# Fitting a nanobody to a helix and its neighboring loops on a NUDIX domain protein

A lone tyrosine, set in a helix among charged and aliphatic side chains, is the most distinctive residue of this site on a NUDIX domain protein from Bacillota. The binder is a nanobody of 126 residues. Every structure and outcome described here is computed, and none comes from a binding measurement.

Target sequence: MKFNRTLTATVYIVNKDKVLLHNHKKYNTIFPVGGHIEADELPHEAALREAYEESGLKVNLYNDEKQLDLGRVQQLPRPINLLLENIGHEQENIDFIYFATTDTLNLRPGRGESSEFYWLTKEEIISNEDIKPHIREMALRALEYLS

Starting nanobody: QVQLQESGGGLVMTGGSLRLSCAVSGRASGIYIMAWFRQAPGKEREFVSGMYMIGDDTYSADSVKDRFTISRDKTKNTVYLQMNSLKPEDTAVYYCAAIWWPGGKSLLSASSYNYWGQGTQVTVSS

A model of the two together, with the target as the first chain:
């Protein structure tokens, strides 16, 4: 028996003291924006695209690395974390986790999106029992890095 | 490496229009923000208008948002700034800038931008 694995990018978007999560009615869960990394797409490009398509926000990714000149080899901005997520039915996501900032709270969800979005403070994240442990940990760390 | 070259600056009368161009050469794939900044004599470089290359969404400083429009032509690898209803206060050196390497705090801040052109002078006379 063999797991099918896909690559995904996930973005915790911070503005001031709040992080963006949304409730997906189909799965009845609260999670950050994100989605599959497309063919020919770099992981950080997928992060930027998914954040924009799902929320309408323009974001700048957190990145504490210096840009290196590697000649013909091109350095990519690394994710803050990599998570292996079992999503059932012998399916797993290799999830590239990014933190990002945005200058505005104004949401413009893309066409076909059916989610209710929340800008949550640290206290709201801690007290919300519906947030899964890995999402809570990443959201709190995003606030720690970017607030 | 990415290289940016501005053109289209010049002298124009108050109320006139001008279109600046920024030719992008080198490895342009991966740039996700292009923007225009300007610097008037004795002042710091300030944000004017920018474009989020994913989805071509634009954003502008309040002082210019009704008069200046950023756009691009993907076939020519060129970004434009259309400047209408020009005022003497718009006199400045205009710079094209890009973000390839993220990590800045704000897309409105010059410190977030990794690549810069040499600048083109715009002078608005009365």
């Amino acid at each position: 028996m063999k797991f099918n694995r896909t690559l995904t990018a996930t973005v915790y978007i911070v503005n001031k003291d709040k992080v963006l999560l949304h409730n997906h009615k189909k799965y009845n869960t609260i999670f950050p924006v994100g989605g599959h990394i497309e063919a020919d797409e770099l992981p950080h490009e997928a992060a930027l695209r998914e954040a924009y398509e799902e929320s309408g926000l323009k974001v700048n990714l957190y990145n504490d690395e210096k840009q290196l000149d590697l000649g013909r080899v091109q350095q990519l901005p690394r994710p803050i974390n990599l998570l292996l997520e079992n999503i059932g039915h012998e399916q797993e996501n290799i999830d590239f986790i990014y933190f990002a900032t945005t200058d505005t709270l104004n949401l413009r969800p893309g066409r076909g999106e059916s989610s209710e979005f929340y800008w949550l403070t640290k206290e709201e994240i801690i007290s919300n029992e519906d947030i899964k442990p890995h999402i809570r940990e990443m959201a709190l760390r995003a606030l720690e890095y970017l607030s | 490496q990415v290289q940016l070259q501005e053109s289209g600056g010049g002298l124009v009368m108050t109320g006139g229009s001008l279109r600046l161009s920024c030719a992008v050469s080198g490895r342009a794939s991966g740039i996700y923000i292009m923007a225009w900044f300007r610097q008037a004599p004795g002042k710091e470089r300030e944000f004017v208008s920018g474009m989020y290359m994913i989805g071509d969404d634009t954003y502008s400083a309040d002082s210019v948002k009704d008069r200046f429009t950023i756009s691009r032509d993907k076939t020519k690898n060129t970004v434009y700034l259309q400047m209408n209803s020009l005022k003497p206060e718009d006199t400045a050196v205009y710079y094209c800038a890009a973000i390839w390497w993220p990590g800045g705090k704000s897309l409105l801040s010059a410190s977030s931008y990794n690549y810069w052109g040499q600048g083109t002078q715009v002078t608005v006379s009365s």

Numbering is sequential along each chain, with no antibody scheme applied. The tyrosine is target Tyr52, and the site's helical portion also includes His44, Glu45, Leu48 and Arg49. Nearby target loops supply Lys58 through Leu61, along with Asn63, Gln74 and Pro77.

All substitutions are in the binder. Each mutant is made from, and compared with, the best design so far, called the parent sequence.

## Mutant 1

Changing proline 102 to tyrosine and glycine 104 to aspartate, both in CDR3, is computed to be highly unfavorable. In the parent, Pro102 rests against target Leu61 and Pro77, and the backbone of Gly104 hydrogen-bonds to target Asn60. The mutant has no reliably modelled binding mode. Replacing proline and glycine alters a loop's conformational preferences, which may disturb these contacts.

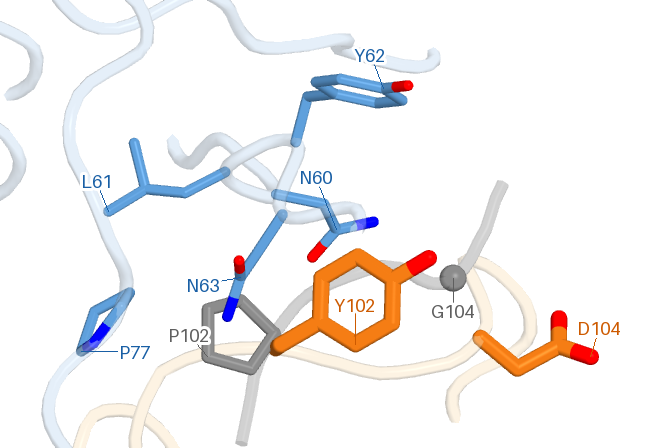
Proline 102 to tyrosine and glycine 104 to aspartate, with old side chains in gray, new ones in orange, and target residues including Asn60, Leu61 and Pro77 in blue. Only one of the repeated predictions is pictured each time, with dashes for its possible hydrogen bonds; the text goes by what most predictions agree on, which may be fewer bonds.

## Mutant 2

With tyrosine 32 to histidine, tyrosine 52 to glutamate, tryptophan 101 to tyrosine and serine 106 to phenylalanine, the design underperforms badly in silico. All three CDRs change, and no dependable complex emerges. The parent's aromatics cover much of the site: Tyr32 meets target Leu48, binder Tyr52 meets target Tyr52 and Lys58, and Trp101 spreads from target Asn63 to Pro77. No single substitution can be blamed.

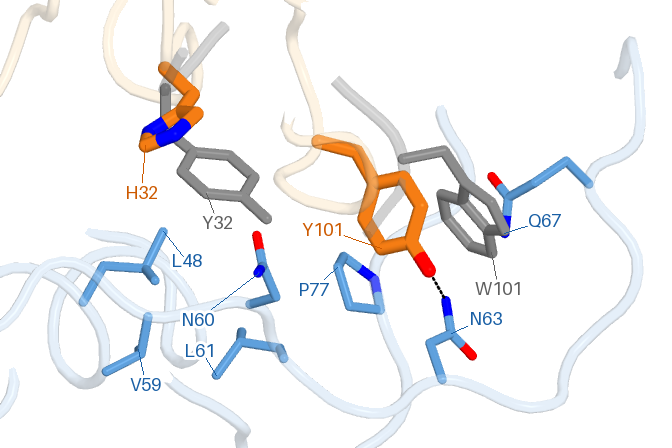
Tryptophan 101 to tyrosine and tyrosine 32 to histidine, near target Leu48, Asn60, Asn63 and Pro77.

## Mutant 3

The combination of isoleucine 54 to leucine, tryptophan 101 to tyrosine, proline 102 to leucine and leucine 108 to phenylalanine is expected to enhance affinity. The binder shifts on the target. In CDR2, residue 54 moves from target Leu48 and Arg49 to Tyr52. Tyr101 lies against target His44, Leu61 and Pro77 and hydrogen-bonds to Asn63. Leu102, which has the backbone NH that proline lacks, forms a main-chain hydrogen bond with target Leu61. Phe108 makes no lasting contact.

In CDR1, Arg27 leaves target Gln74 for a salt bridge with Glu45, while Tyr32 trades its hydrogen bond to target Asn60 for one to the Val59 backbone. The credit belongs to the set, and all four substitutions enter the parent sequence.

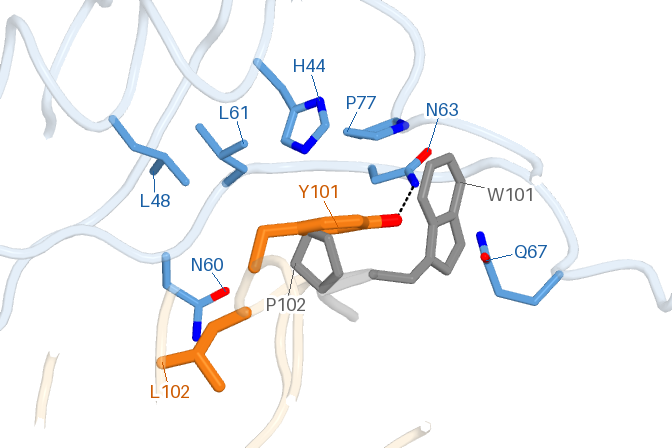
Tryptophan 101 to tyrosine and proline 102 to leucine near target His44, Asn60, Leu61 and Asn63, with the old binder overlaid on the new pose.

## Mutant 4

Glycine 55 to valine is expected to reduce affinity sharply. This CDR2 glycine only grazes target Tyr52, yet the mutant cannot be placed with confidence. A branched side chain may lack room here, or the turn may need backbone angles that glycine adopts most easily.

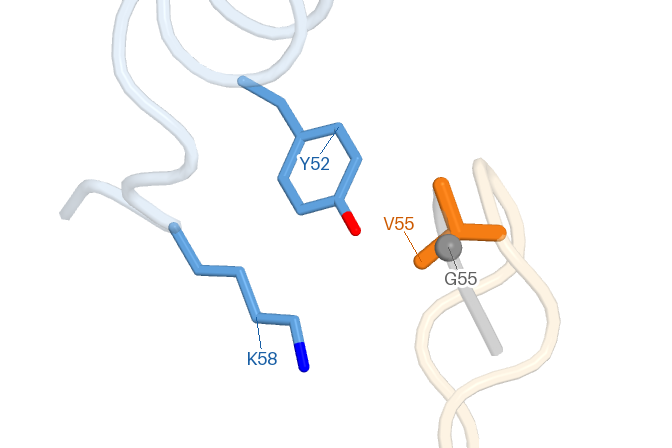
Glycine 55 to valine, beside target Tyr52 and Lys58.

## Mutant 5

When glycine 30 to tyrosine, glycine 55 to phenylalanine, glycine 103 to aspartate and tyrosine 115 to isoleucine are combined, the modelled interface deteriorates severely. Of the original residues, only Gly103 has a firm contact, a backbone hydrogen bond to target Asn60. The binding mode becomes uncertain. Losing Gly55 could be enough, although the other changes may contribute.

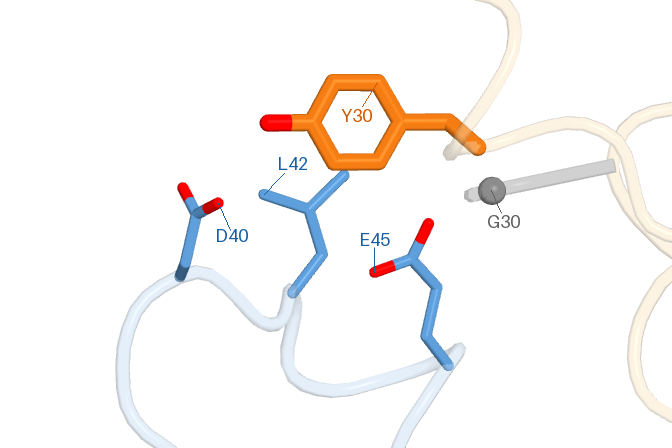
Glycine 30 to tyrosine, near target Asp40, Leu42 and Glu45.

## Mutant 6

Tyrosine 32 to phenylalanine with leucine 102 to asparagine is computed to be strongly unfavorable. Phenylalanine lacks the hydroxyl that probably links Tyr32 to the target Val59 backbone, and asparagine replaces the nonpolar side chain lying against target Asn60. Either change could explain why no credible complex is found.

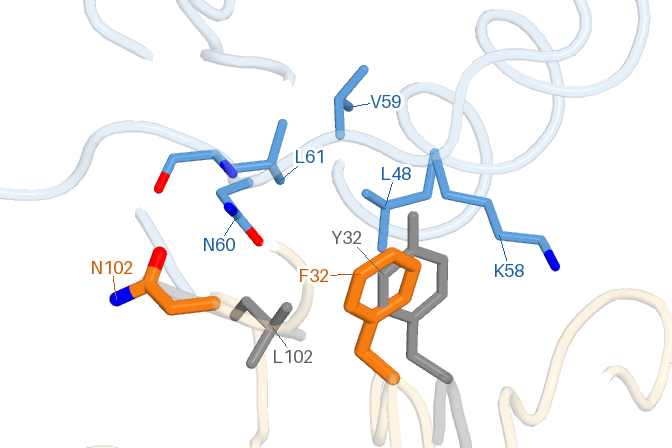
Tyrosine 32 to phenylalanine and leucine 102 to asparagine, near target Leu48, Val59, Asn60 and Leu61.

## Mutant 7

The single substitution tryptophan 100 to glutamine outperforms the parent in silico. The CDR3 indole leans on target Gln74, whereas the new amide hydrogen-bonds to it, suggesting that a compact polar partner suits this spot. The Gly104 backbone also gains a bond to target Leu61, although the links from Gly103 to target Asn60 and Asp57 to target Arg108 drop out of this model. Gln100 is carried forward.

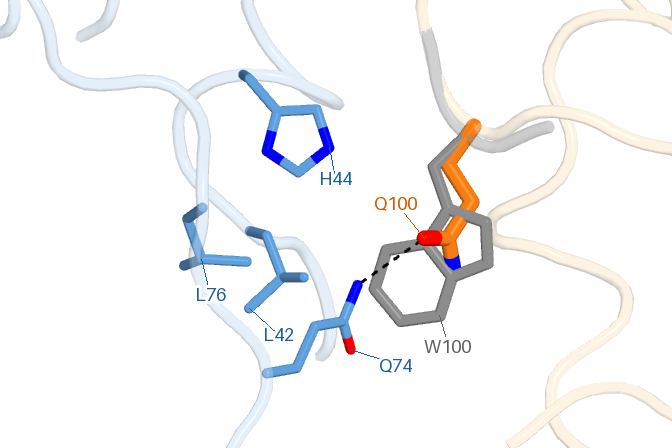
Tryptophan 100 to glutamine, with target Leu42, His44, Gln74 and Leu76.

## Mutant 8

Glycine 55 to arginine underperforms by a wide margin in silico. As with valine, a slight touch on target Tyr52 gives way to an unresolved binding mode. Target Lys58 and Arg108 might repel arginine, but a need for glycine's small size or flexibility accounts for both mutants.

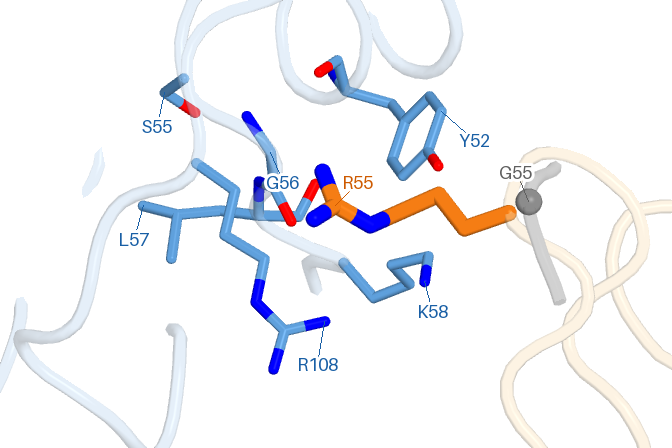
Glycine 55 to arginine, overlaid on the parent's pose near target Tyr52, Lys58 and Arg108.

## Mutant 9

A large loss of affinity is expected from arginine 27 to lysine, tyrosine 52 to tryptophan, aspartate 57 to glutamate and tyrosine 101 to serine. No trustworthy pose remains. The charge-preserving swaps change the geometry available for the salt bridges from Arg27 to target Glu45 and Asp57 to target Lys58. Serine also removes the ring that lies on target His44, Leu61 and Pro77. These possible causes cannot be separated.

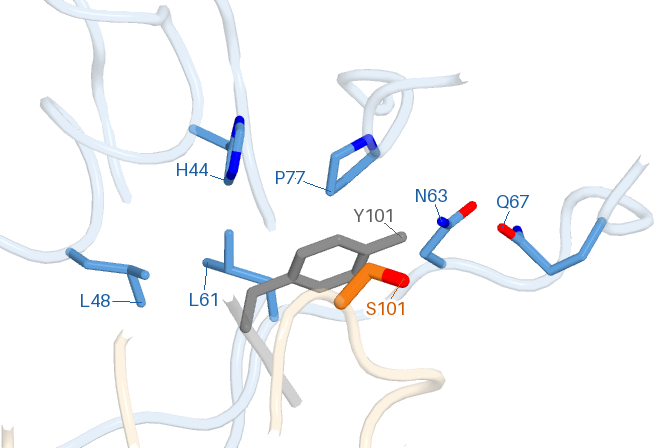
Tyrosine 101 to serine, among target His44, Leu61, Asn63 and Pro77.

## Mutant 10

Together, isoleucine 33 to valine, leucine 54 to tyrosine, tyrosine 101 to tryptophan and glycine 104 to asparagine are computed to be roughly neutral. Residue 33 stays out of the interface. Tyr54 adds contacts with target Arg49 and Lys58, while Trp101 covers much the same surface as tyrosine without hydrogen-bonding to target Asn63. Asn104 loses glycine's bonds to target Asn60 and Leu61. Gains and losses may cancel, and the parent sequence is retained.

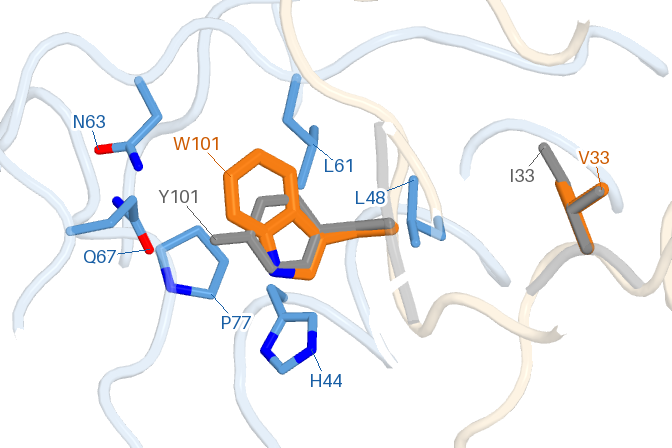
Tyrosine 101 to tryptophan and isoleucine 33 to valine, with target His44, Leu61, Asn63 and Pro77.

## Mutant 11

With isoleucine 99 to valine and leucine 107 to proline, the modelled interface improves. Neither CDR3 position touches the target consistently, before or after, so contacts do not explain the gain. Proline might stiffen the loop in a useful shape. Both substitutions join the parent sequence.

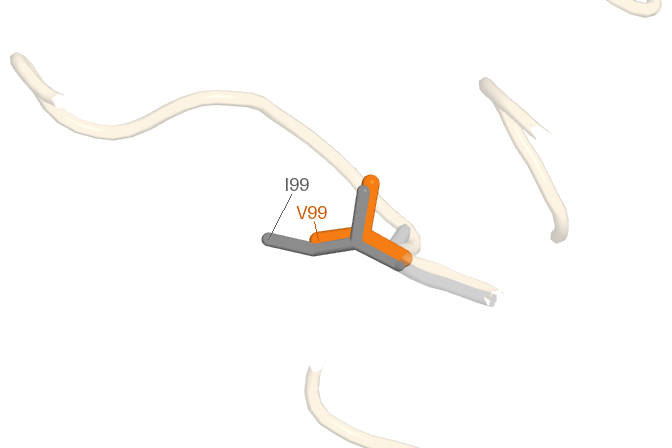
Isoleucine 99 to valine, with no target residue near enough to be drawn.

## Mutant 12

Glycine 103 to phenylalanine is expected to reduce affinity. The backbone bond to target Asn60, present again in the parent, survives, and the ring adds packing against target Asn63 and Gln67. However, Tyr101 loses its hydrogen bond to that same Asn63. The added bulk appears to cost more than it contributes.

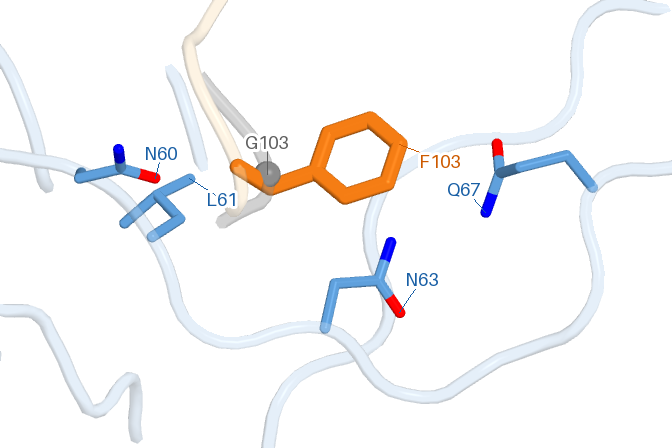
Glycine 103 to phenylalanine, near target Asn60, Asn63 and Gln67.

## Mutant 13

The mutant carrying glutamine 100 to arginine, tyrosine 101 to tryptophan, glycine 103 to proline and glycine 104 to aspartate underperforms in silico. Pro103 keeps the backbone bond to target Asn60, but Asp104 does not. Arg100 merely brushes target Gln74, and Trp101 packs against target Asn63 without bonding to it. The combined loss of hydrogen bonds is a plausible cause.

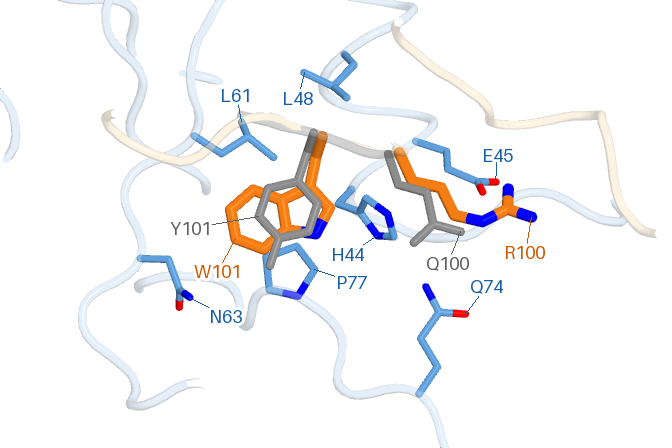
Tyrosine 101 to tryptophan and glutamine 100 to arginine, near target His44, Glu45, Asn63 and Gln74.

## Mutant 14

The modelled interface deteriorates greatly with alanine 28 to threonine, glutamine 100 to tryptophan, tyrosine 101 to tryptophan and leucine 102 to phenylalanine. Ala28 has no stable contact, but the CDR3 residues engage target Gln74, Asn63 and Leu61. Both tryptophans have been accommodated before. Following them with a third large ring may crowd the loop, though without a dependable structure this is conjecture.

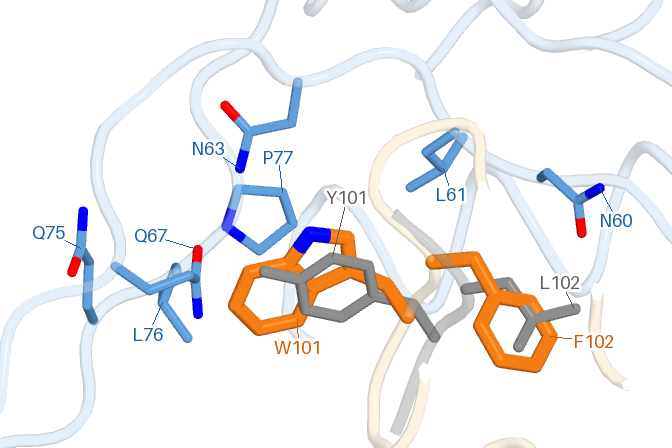
Tyrosine 101 to tryptophan and leucine 102 to phenylalanine, near target Asn60, Leu61, Asn63 and Pro77.

## Mutant 15

On its own, leucine 54 to arginine is computed to be unfavorable. In this parent, leucine packs against target Leu48 and Tyr52. Arginine keeps the Tyr52 contact and forms a salt bridge with target Glu53, but it leaves Leu48 and brings a positive charge close to Arg49. Repulsion and lost nonpolar packing probably outweigh the new ion pair.

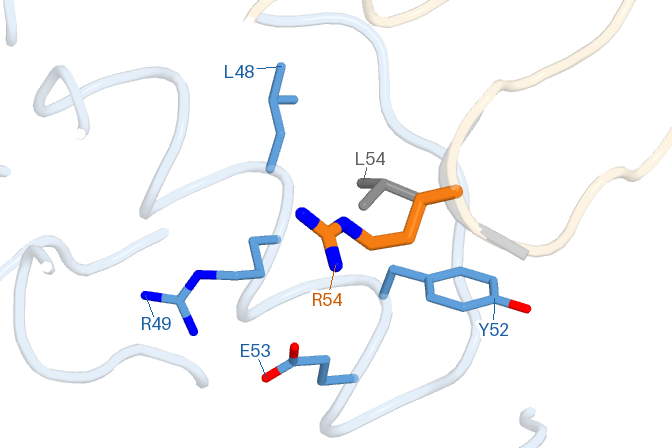
Leucine 54 to arginine, beside target Leu48, Arg49, Tyr52 and Glu53.

## Mutant 16

Tyrosine 101 to threonine is expected to lower affinity drastically. The model no longer settles on a binding mode. Threonine retains a hydroxyl but is probably too short to span target His44, Leu61 and Pro77 or reach Asn63. Since tryptophan can cover this patch, a large ring seems to be the main requirement.

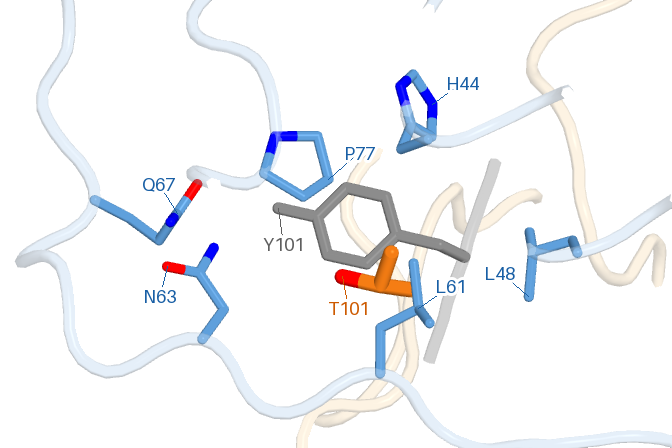
Tyrosine 101 to threonine, among target His44, Leu61, Asn63 and Pro77.

## Mutant 17

Combining tyrosine 32 to arginine, leucine 54 to proline, leucine 102 to glutamine and glycine 103 to asparagine is computed to be very unfavorable. Both residues that pack against target Leu48 are replaced, as are the two at target Asn60 and Leu61. The complex cannot be modelled reliably, and no individual cause stands out.

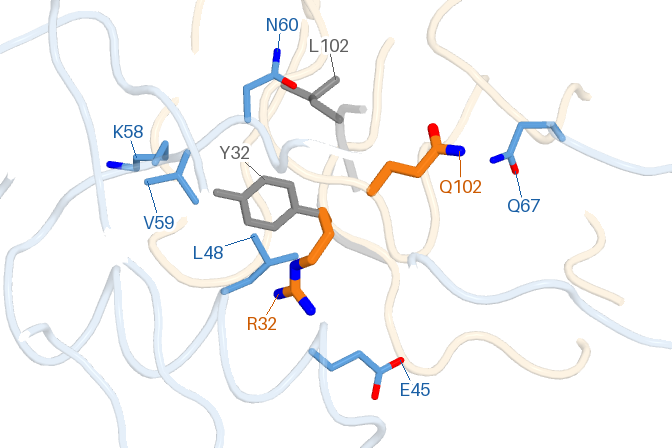
Tyrosine 32 to arginine and leucine 102 to glutamine, overlaid on the parent's pose near target Leu48, Val59 and Asn60.

## Mutant 18

With glycine 30 to serine and glycine 104 to serine, the design underperforms heavily in silico. Residue 30 still just grazes target Glu45, but the backbones of residue 104 and Lys105 both lose their bonds to target Asn60. Similar losses accompany the neutral mutant 10, so they may not fully explain so large a drop.

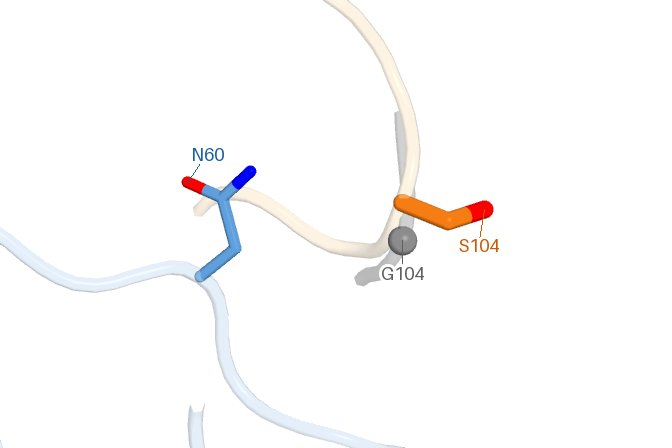
Glycine 104 to serine, next to target Asn60.

## What the target favors

The best design is mutant 11, which far outperforms the starting nanobody in silico and has a confidently predicted interface. It carries Leu54, Val99, Gln100, Tyr101, Leu102, Pro107 and Phe108.

Final sequence: QVQLQESGGGLVMTGGSLRLSCAVSGRASGIYIMAWFRQAPGKEREFVSGMYMLGDDTYSADSVKDRFTISRDKTKNTVYLQMNSLKPEDTAVYYCAAVQYLGGKSPFSASSYNYWGQGTQVTVSS

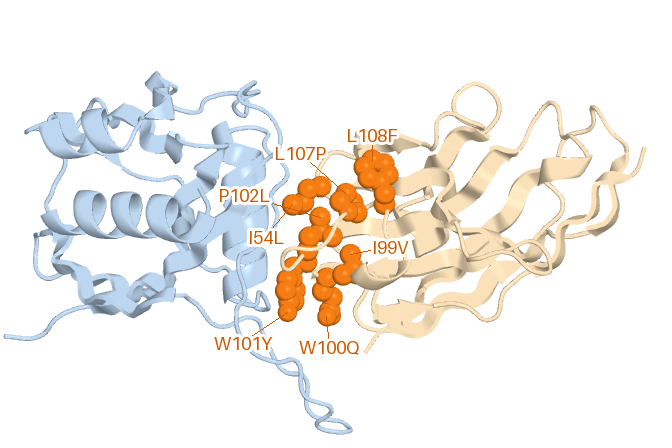
The final complex, with the target in pale blue, the binder in pale orange and side chains that differ from the start as orange spheres.

The predictions favor a CDR3 that pairs its backbone, from residue 102 to 105, with target Asn60 and Leu61. Position 101 needs a large ring against target His44, Leu61 and Pro77, with tyrosine also able to bond to Asn63. At position 100, glutamine suits target Gln74 better than tryptophan does.

On the helix, the models favor uncharged packing from Tyr32 and Leu54 against target Leu48, with Leu54 also meeting target Tyr52. Salt bridges flank this patch, from Arg27 to target Glu45 and from Asp57 to target Lys58 and Arg108, although neither binder residue is tested alone.

Single substitutions argue against replacing Gly55, shrinking residue 101, adding a ring at 103 or placing a positive charge at 54 near target Arg49. Less directly, the predictions also favor keeping glycine at 104, where it lets the binder's backbone reach target Asn60.